Biochemist: Which surface of the target does this minibinder cover? The target is the ribosomal RNA small subunit methyltransferase Nep1 from Saccharolobus solfataricus.

Its sequence is: MHLNIILLEASLELVPKEIVNHPAVIKNAKRRNKKPEDTLLDISLHYHAMKYLENSHKRGRPDILHQALLVILTDPVIKGDIFIHTIQSKIIKVNPNMRPPKNYLRFIGLMEQLLKYGKIPINGDETLMEVTNLTLDNIVNRYDLILLSEKGEKINPEEICKLDEKWLLGIGAFPHGDFSDKILNLAKKIYSISGFPLETQQVLCRIFSACNSILGWP

The 94-residue binder starts as: GFKSKDALYSYARKQLKQTLLEVLREIDPSLLPLVKNIWIDEDDDKLWVVLKDGTIKIFNLGDGTEDNSIFLERIKEVLAAFDEEEPKWEREHQ

Backbone model:
């Protein structure tokens, strides 16, 4: 079984040009000896600057992606294709052999390299993450998209584990709000695995637990 | 809800920028045509004026003078609109 996964509208972006000259951005970039435009948007650093951004409630939370990738990439369930669709509509392909650093600050540094240079490692024999030229339209031509949303039709998580290779499981990787209308319109099916809102890593843990149970994995 | 919070925040952003420009007009109106961006540093109450040539001029509104205290009060009233119904987020929030 190969479970294809896309993390959708992931709260991952470099500081946008609208706020590169804001005091919170400049001061924090100076501490790291980096240009403001080369630093990752993070609400823990840029809280006051975030007031100036549209859709700010979904932005500046790369920690959500970090936790999601830790769950995906360390669980023994065999993964098919793994994608990240960012809040800025970039599509990133993830090598299933990648092991993200557990330390958040090291993760931040890797994501800054990824978004600046387009891949990690910048040099080496094996690409672990790569910013592609793909769009969501390209993705849904290749896969049939299933979204997990609390507003979806109830489904047992074990049924997700039985999906064949045509299906791509979409999970939100943003802190608050709903999927954009574009994402909702691209989905073939929308399911719910819980009557309560779950964090991204909780959703993943429940799916992988169900899959391990069915397949008898250690 | 959903649309009204977005409309509130869009309005509050516009009002904040307008208020900062009005304060700048009272401090040094000769800078107004040169402004590229204008911000308030909420940590130290300093007004940051980014000029079109890339220069940043900084005015300390938190210096305790009567005029600057009045300017700062006007700014903080507008900033309060961002705190309505939303929980505050802090760096150490887990």
């Amino acid at each position: 079984m190969h479970l294809n996964i896309i993390l959708l509208e992931a709260s991952l972006e470099l500081v946008p040009k609208e706020i590169v000259n804001h005091p919170a951005v400049i001061k924090n970039a100076k501490r790291r000896n980096k240009k403001p435009e080369d630093t990752l948007l993070d609400i823990s650093l840029h809280y006051h600057a975030m007031k100036y951004l549209e859709n700010s409630h979904k932005r500046g939370r790369p920690d959500i992606l970090h936790q999601a990738l830790l769950v995906i990439l360390t669980d023994p369930v065999i993964k098919g294709d793994i994608f990240i669709h960012t809040i800025q509509s970039k599509i990133i392909k993830v090598n299933p052999n990648m092991r993200p650093p557990k330390n958040y600050l090291r993760f931040i540094g890797l994501m800054e390299q990824l978004l600046k240079y387009g891949k990690i490692p910048i040099n080496g024999d094996e690409t672990l993450m790569e910013v592609t030229n793909l769009t969501l339209d390209n993705i849904v031509n290749r896969y049939d998209l299933i979204l997990l949303s609390e507003k979806g039709e109830k489904i047992n998580p074990e049924e997700i584990c039985k999906l064949d290779e045509k299906w791509l499981l979409g999970i939100g990787a943003f802190p608050h709000g709903d999927f954009s209308d574009k994402i909702l319109n691209l989905a073939k099916k929308i399911y719910s695995i819980s009557g309560f809102p779950l964090e991204t890593q909780q959703v993943l843990c429940r799916i992988f637990s169900a899959c391990n149970s069915i397949l008898g994995w250690p | 809800g959903f649309k009204s919070k977005d409309a509130l925040y869009s309005y509050a952003r516009k009002q904040l920028k307008q208020t900062l420009l009005e304060v700048l007009r009272e401090i040094d109106p000769s800078l107004l045509p040169l402004v590229k961006n204008i911000w308030i540093d909420e940590d130290d109450d300093k007004l940051w004026v980014v000029l079109k040539d890339g220069t940043i001029k900084i005015f300390n509104l938190g210096d305790g003078t009567e005029d600057n205290s009045i300017f700062l009060e006007r700014i903080k009233e507008v900033l309060a609109a961002f705190d309505e119904e939303e929980p505050k987020w802090e760096r150490e929030h887990q």

Structural biologist: It covers a patch of helices and loops, roughly target E18 to K27 and H48 to H57. Binder W39 and W48 lie against target P23, binder R13 and L16 meet target Y52, and binder D41, E42 and D44 pair with target lysines. All structures and outcomes here are computed, and none is measured.

Biochemist: Trial 1 changes the binder with W39→Y, D41→F, E42→H and W48→Y. What happens?

Structural biologist: The variant is far less likely to bind, by the model. Both tryptophans beside target P23 shrink, and the acids at binder 41 and 42 that pair with target K27 and K51 disappear. No reliable placement emerges, and the blame can't be divided.

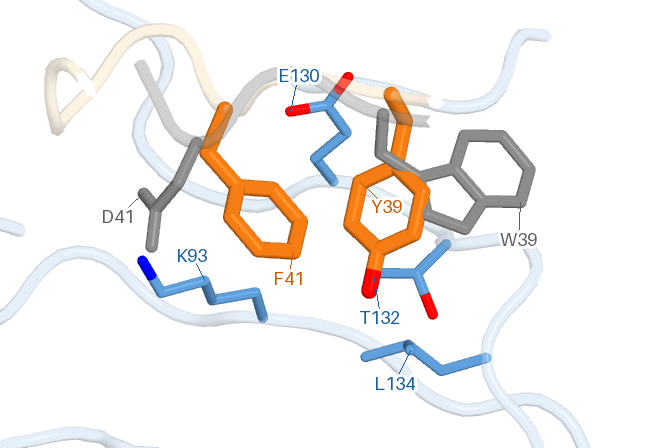
W39→Y and D41→F near target K93, E130, T132 and L134, with the old binder overlaid on the new pose, old side chains gray, new ones orange and target residues blue. Only one of the repeated predictions is pictured each time, with dashes for its possible hydrogen bonds; the description keeps to bonds found in a majority of the models.

Biochemist: What about W48→I with F82→E in trial 2?

Structural biologist: They are predicted to destabilize the complex greatly. In the current lead, still the starting design, binder W48 on strand 2 covers target P23 and I26, while binder F82 on helix 3 rests against target K51. Losing those broad aromatic surfaces may be the cause, but the new pose is too uncertain to tell.

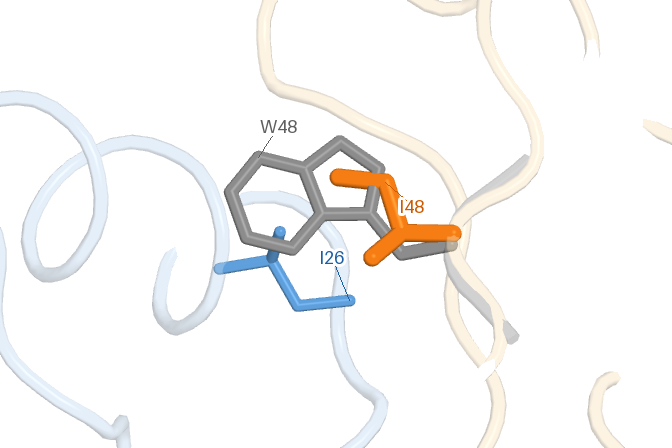
W48→I beside target I26, with the old binder overlaid on the new pose.

Biochemist: Trial 3 combines D6→S, R13→W, W39→S and D41→I. How does it compare?

Structural biologist: It is far inferior by the score, with no dependable pose. Serine can hardly fill the space of binder W39 on strand 1, which spans target I19, N21, H22, P23 and Y52. Binder 13 and 41 also lose the charges that pair with target E54 and K27. Any of these could contribute.

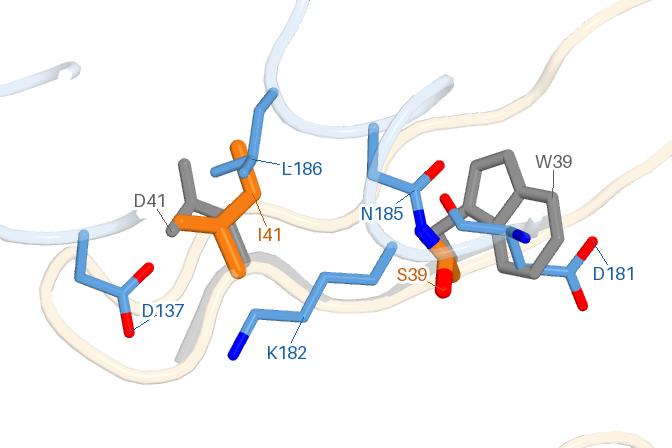
W39→S and D41→I in an overlay near target D137, D181, K182, N185 and L186.

Biochemist: And Y9→K alone, in trial 4?

Structural biologist: That is predicted to bind more weakly. Binder Y9, on helix 1, has no lasting contact, whereas lysine reaches target Y52 and hydrogen-bonds to target S56. But the pose shifts: binder R13 loses contacts along target K51, L53 and E54, and binder D6 approaches target E54. Repulsion between those acids may offset the gains.

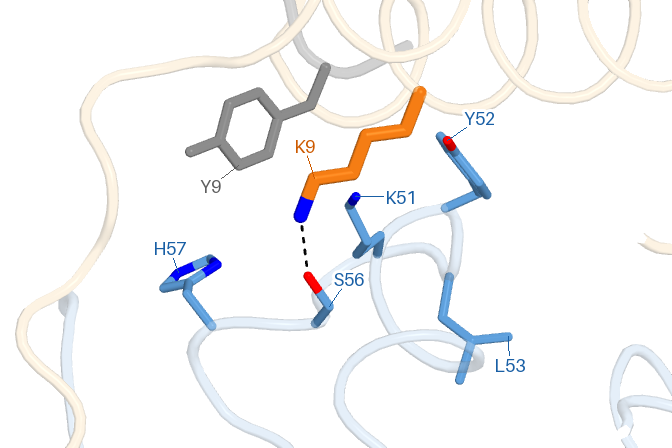
Y9→K with target K51, Y52, L53, S56 and H57.

Biochemist: What does D43→H do in trial 5?

Structural biologist: By the model, binding becomes much less likely. Binder D43 sits in the acidic loop and only grazes target H48, and the variant can't be placed with confidence. So slight a contact doesn't explain the drop, though the loop's charge or shape might matter.

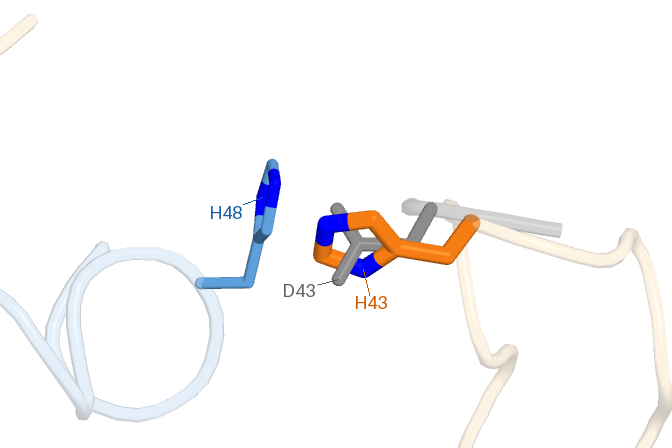
D43→H beside target H48.

Biochemist: Trial 6 pairs D6→N with K36→E. What is the result?

Structural biologist: The pair is predicted to bind far more tightly, and this becomes the current lead. Binder D6 only brushes target H57, but in a shifted pose N6 lies against target E54 and hydrogen-bonds to the backbone and side chain of target N55. A neutral amide plausibly suits that acidic neighbour, and it can donate hydrogen bonds.

Binder R13 loses some contacts, while binder W48 gains target K27, binder F82 gains target Y52, and binder D83 forms a salt bridge with target K51. Binder 36 makes no steady contact either way, but its share can't be separated.

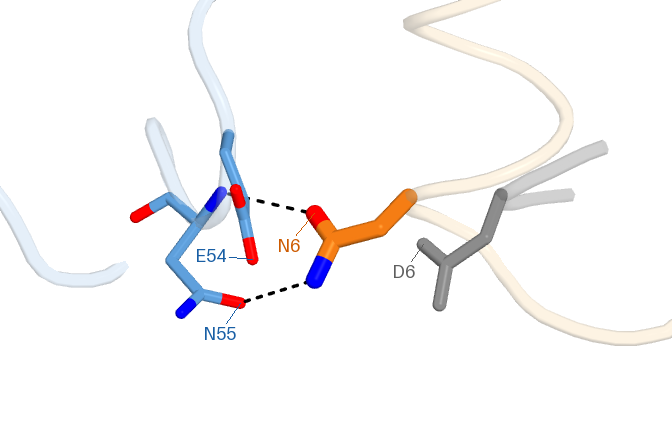
D6→N with target E54 and N55, the old binder superimposed on the new pose.

Biochemist: How does A12→Y fare in trial 7?

Structural biologist: It is predicted to destabilize the complex. Binder A12, on helix 1, touches target Y52, but the tyrosine finds no steady partner. Despite gains elsewhere, binder N6, W39 and F82 lose their packing against target E54, I19 and Y52, respectively. The larger ring may fit poorly among its present neighbours.

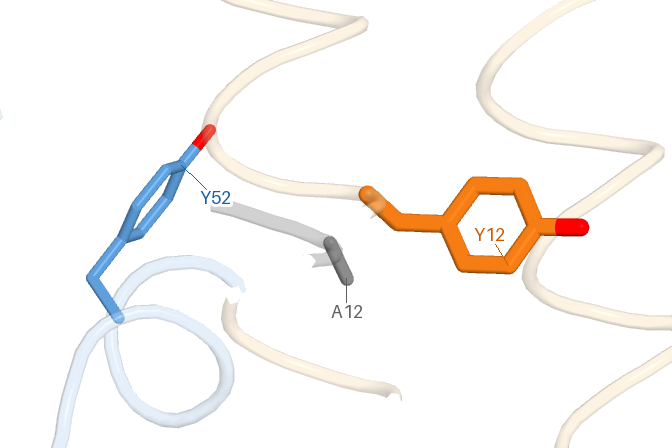
A12→Y beside target Y52.

Biochemist: Trial 8 brings together Y9→K, A12→Y, E84→A and E90→D. What comes of that?

Structural biologist: It is superior by the score, and all four changes carry forward. Binder K9 and Y12 both contact target Y52, as Y9 and A12 do in the previous lead, and K9 adds hydrogen bonds to target S56 and the target L53 backbone. Binder 84 and 90, on helix 3, have no lasting contacts.

Y9→K and A12→Y each score lower alone, so context seems to matter. Perhaps lysine leaves room for the new ring, and binder N6 avoids the earlier repulsion, but no change is isolated here.

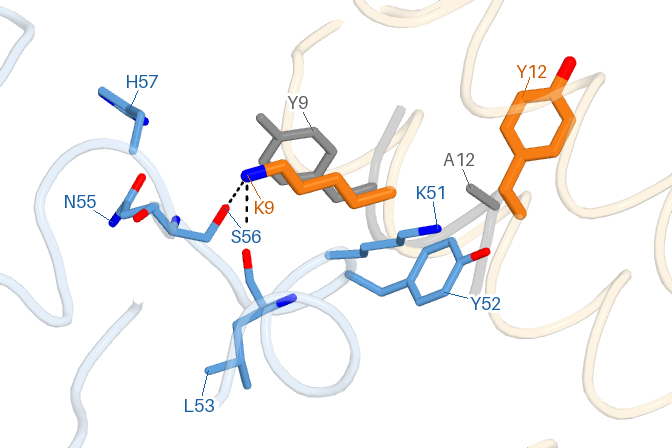
Y9→K and A12→Y with target K51, Y52, L53, N55, S56 and H57.

Biochemist: What follows from K9→V and D41→F in trial 9?

Structural biologist: Predicted binding is much weaker. The binder moves to another surface, with its F41 against target F83, K93, T132 and L134. Valine can't make the side-chain hydrogen bonds of binder K9, and phenylalanine can't form a salt bridge with target K27, so both may undermine the original site.

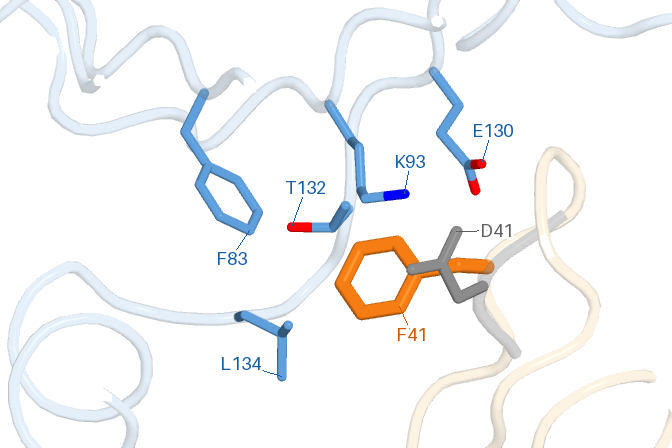
D41→F in an overlay among target F83, K93, E130, T132 and L134.

Biochemist: Trial 10 is W39→V by itself. How does that go?

Structural biologist: It is predicted to destabilize the complex severely. Valine still touches target H22 and P23, but loses target I19 and the hydrogen bond to target N21. Binder N6 also loses a hydrogen bond to target N55. This lone change suggests that the site needs the reach and hydrogen bonding of tryptophan.

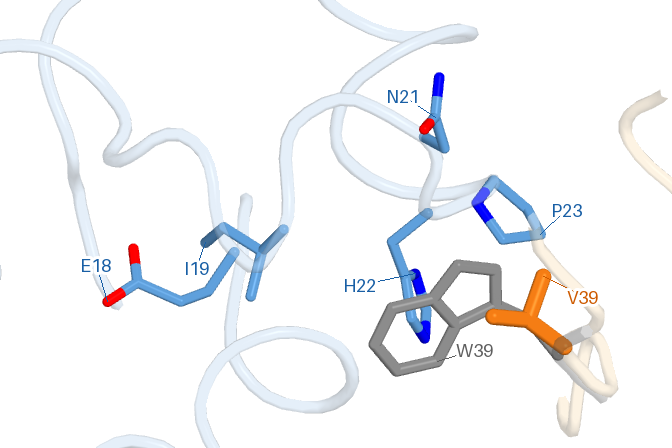
W39→V with target E18, I19, N21, H22 and P23.

Biochemist: And E73→S, in trial 11?

Structural biologist: It is slightly superior by the score and becomes the current lead. Binder 73, on helix 3, has no persistent target contact before or after, so the contacts don't explain this small gain.

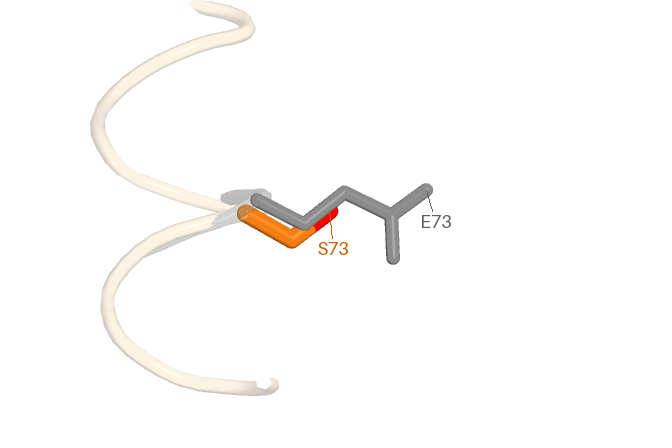
E73→S, with no target residue near enough to draw.

Biochemist: Trial 12 has W39→Y and S69→K. What is the prediction?

Structural biologist: Weaker binding is expected. Binder Y39 lies against target N21, H22 and P23 and hydrogen-bonds to the target E18 backbone, but gives up target I19 and the hydrogen bond to N21. Binder K9 and E42 lose hydrogen bonds too. Binder 69, on helix 3, makes no steady contact, so I suspect the smaller ring, though it isn't tested alone.

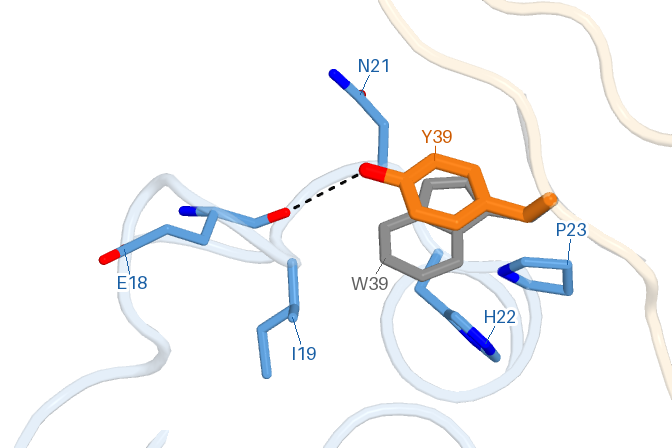
W39→Y with target E18, I19, N21, H22 and P23.

Biochemist: What about trial 13, with K9→P, Q15→R, L21→K and K76→R?

Structural biologist: The model makes it far less likely to bind and gives no trustworthy pose. Proline removes the hydrogen bonds from binder K9 to target L53 and S56, and may distort helix 1. The other changed positions have no regular target contact in the current lead, though they could affect the fold.

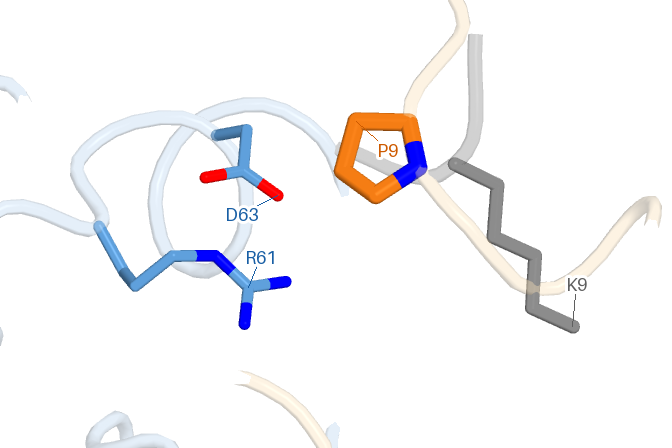
K9→P in an overlay near target R61 and D63.

Biochemist: Trial 14 combines K9→L and W39→Y. Where does it stand?

Structural biologist: It is inferior to the current lead by the score. Binder L9 touches target H57 in place of Y52, L53 and S56, and binder N6 lets go of target E54 and N55. Binder Y39 reaches target E18 and Y52 but again misses I19. The new contacts apparently don't repay the lost hydrogen bonds.

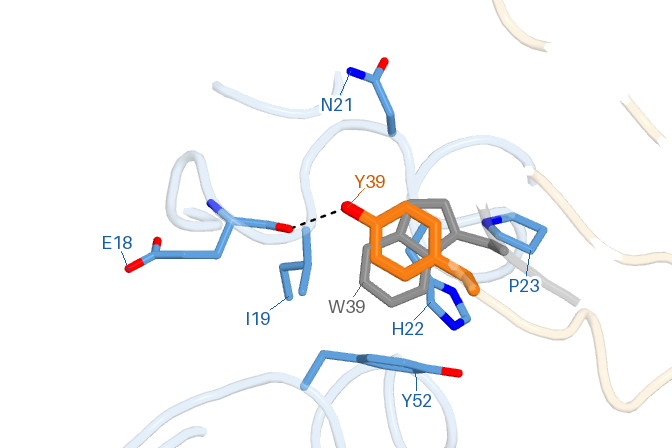
W39→Y with target E18, I19, N21, H22, P23 and Y52.

Biochemist: How do R13→E, N37→Q, W39→H and W48→V do in trial 15?

Structural biologist: They are predicted to weaken binding greatly, leaving the placement unresolved. Binder R13 normally leans on target Y52, and binder N37 just skims target E18 and N21. Shrinking both tryptophans around target P23 is a plausible cause, and binder E13 might repel target E54, but the effects can't be separated.

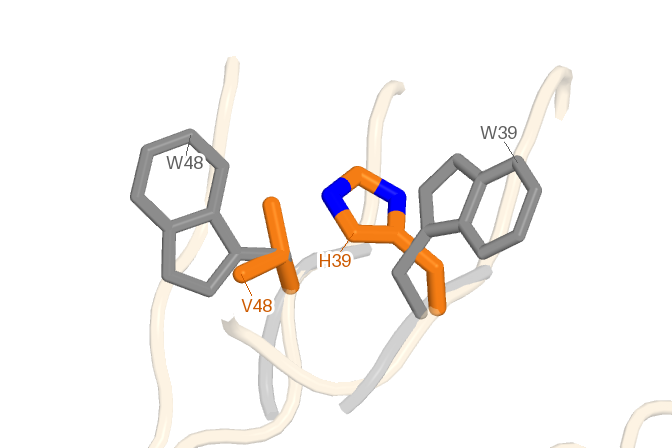
W39→H and W48→V in an overlay, with no target residue close enough to draw.

Biochemist: Which design is best overall?

Structural biologist: The one from trial 11, carrying D6→N, Y9→K, A12→Y, K36→E, E73→S, E84→A and E90→D. It is predicted to bind far more tightly than the start, with a confidently modelled interface.

Its sequence is: GFKSKNALKSYYRKQLKQTLLEVLREIDPSLLPLVENIWIDEDDDKLWVVLKDGTIKIFNLGDGTEDNSIFLSRIKEVLAAFDAEEPKWDREHQ

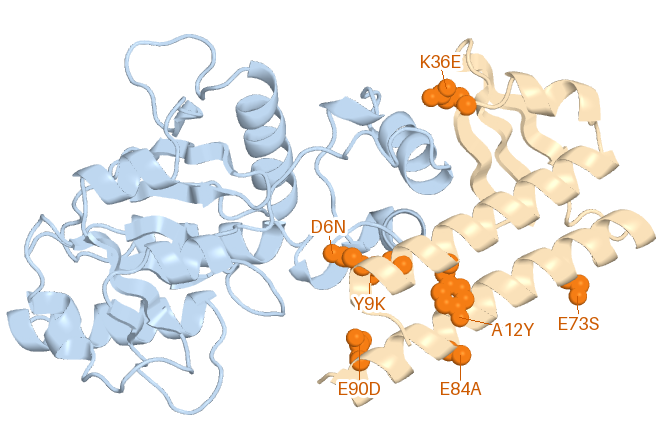
The whole final complex, with the target pale blue, the binder pale orange and side chains that differ from the start as orange spheres.

Biochemist: So what does this target want from a binder?

Structural biologist: The predictions favor large aromatics around target P23, most clearly tryptophan at binder 39. Binder W48 looks useful too, though it is only ever replaced alongside other changes. On helix 1, they favor a neutral amide at binder 6 beside target E54 and N55. In that setting, they favor binder K9 together with Y12, the lysine hydrogen-bonding to target L53 and S56, and both joining binder R13, L16 and F82 around target Y52. Acids at binder 41 and 44 meet target K27, and those at binder 42 and 83 meet target K51.

The predictions argue against a smaller side chain at binder 39 and against histidine at binder 43. Less directly, they disfavor an acid beside target E54, hydrophobic replacements for binder D41, and valine, leucine or proline at binder 9.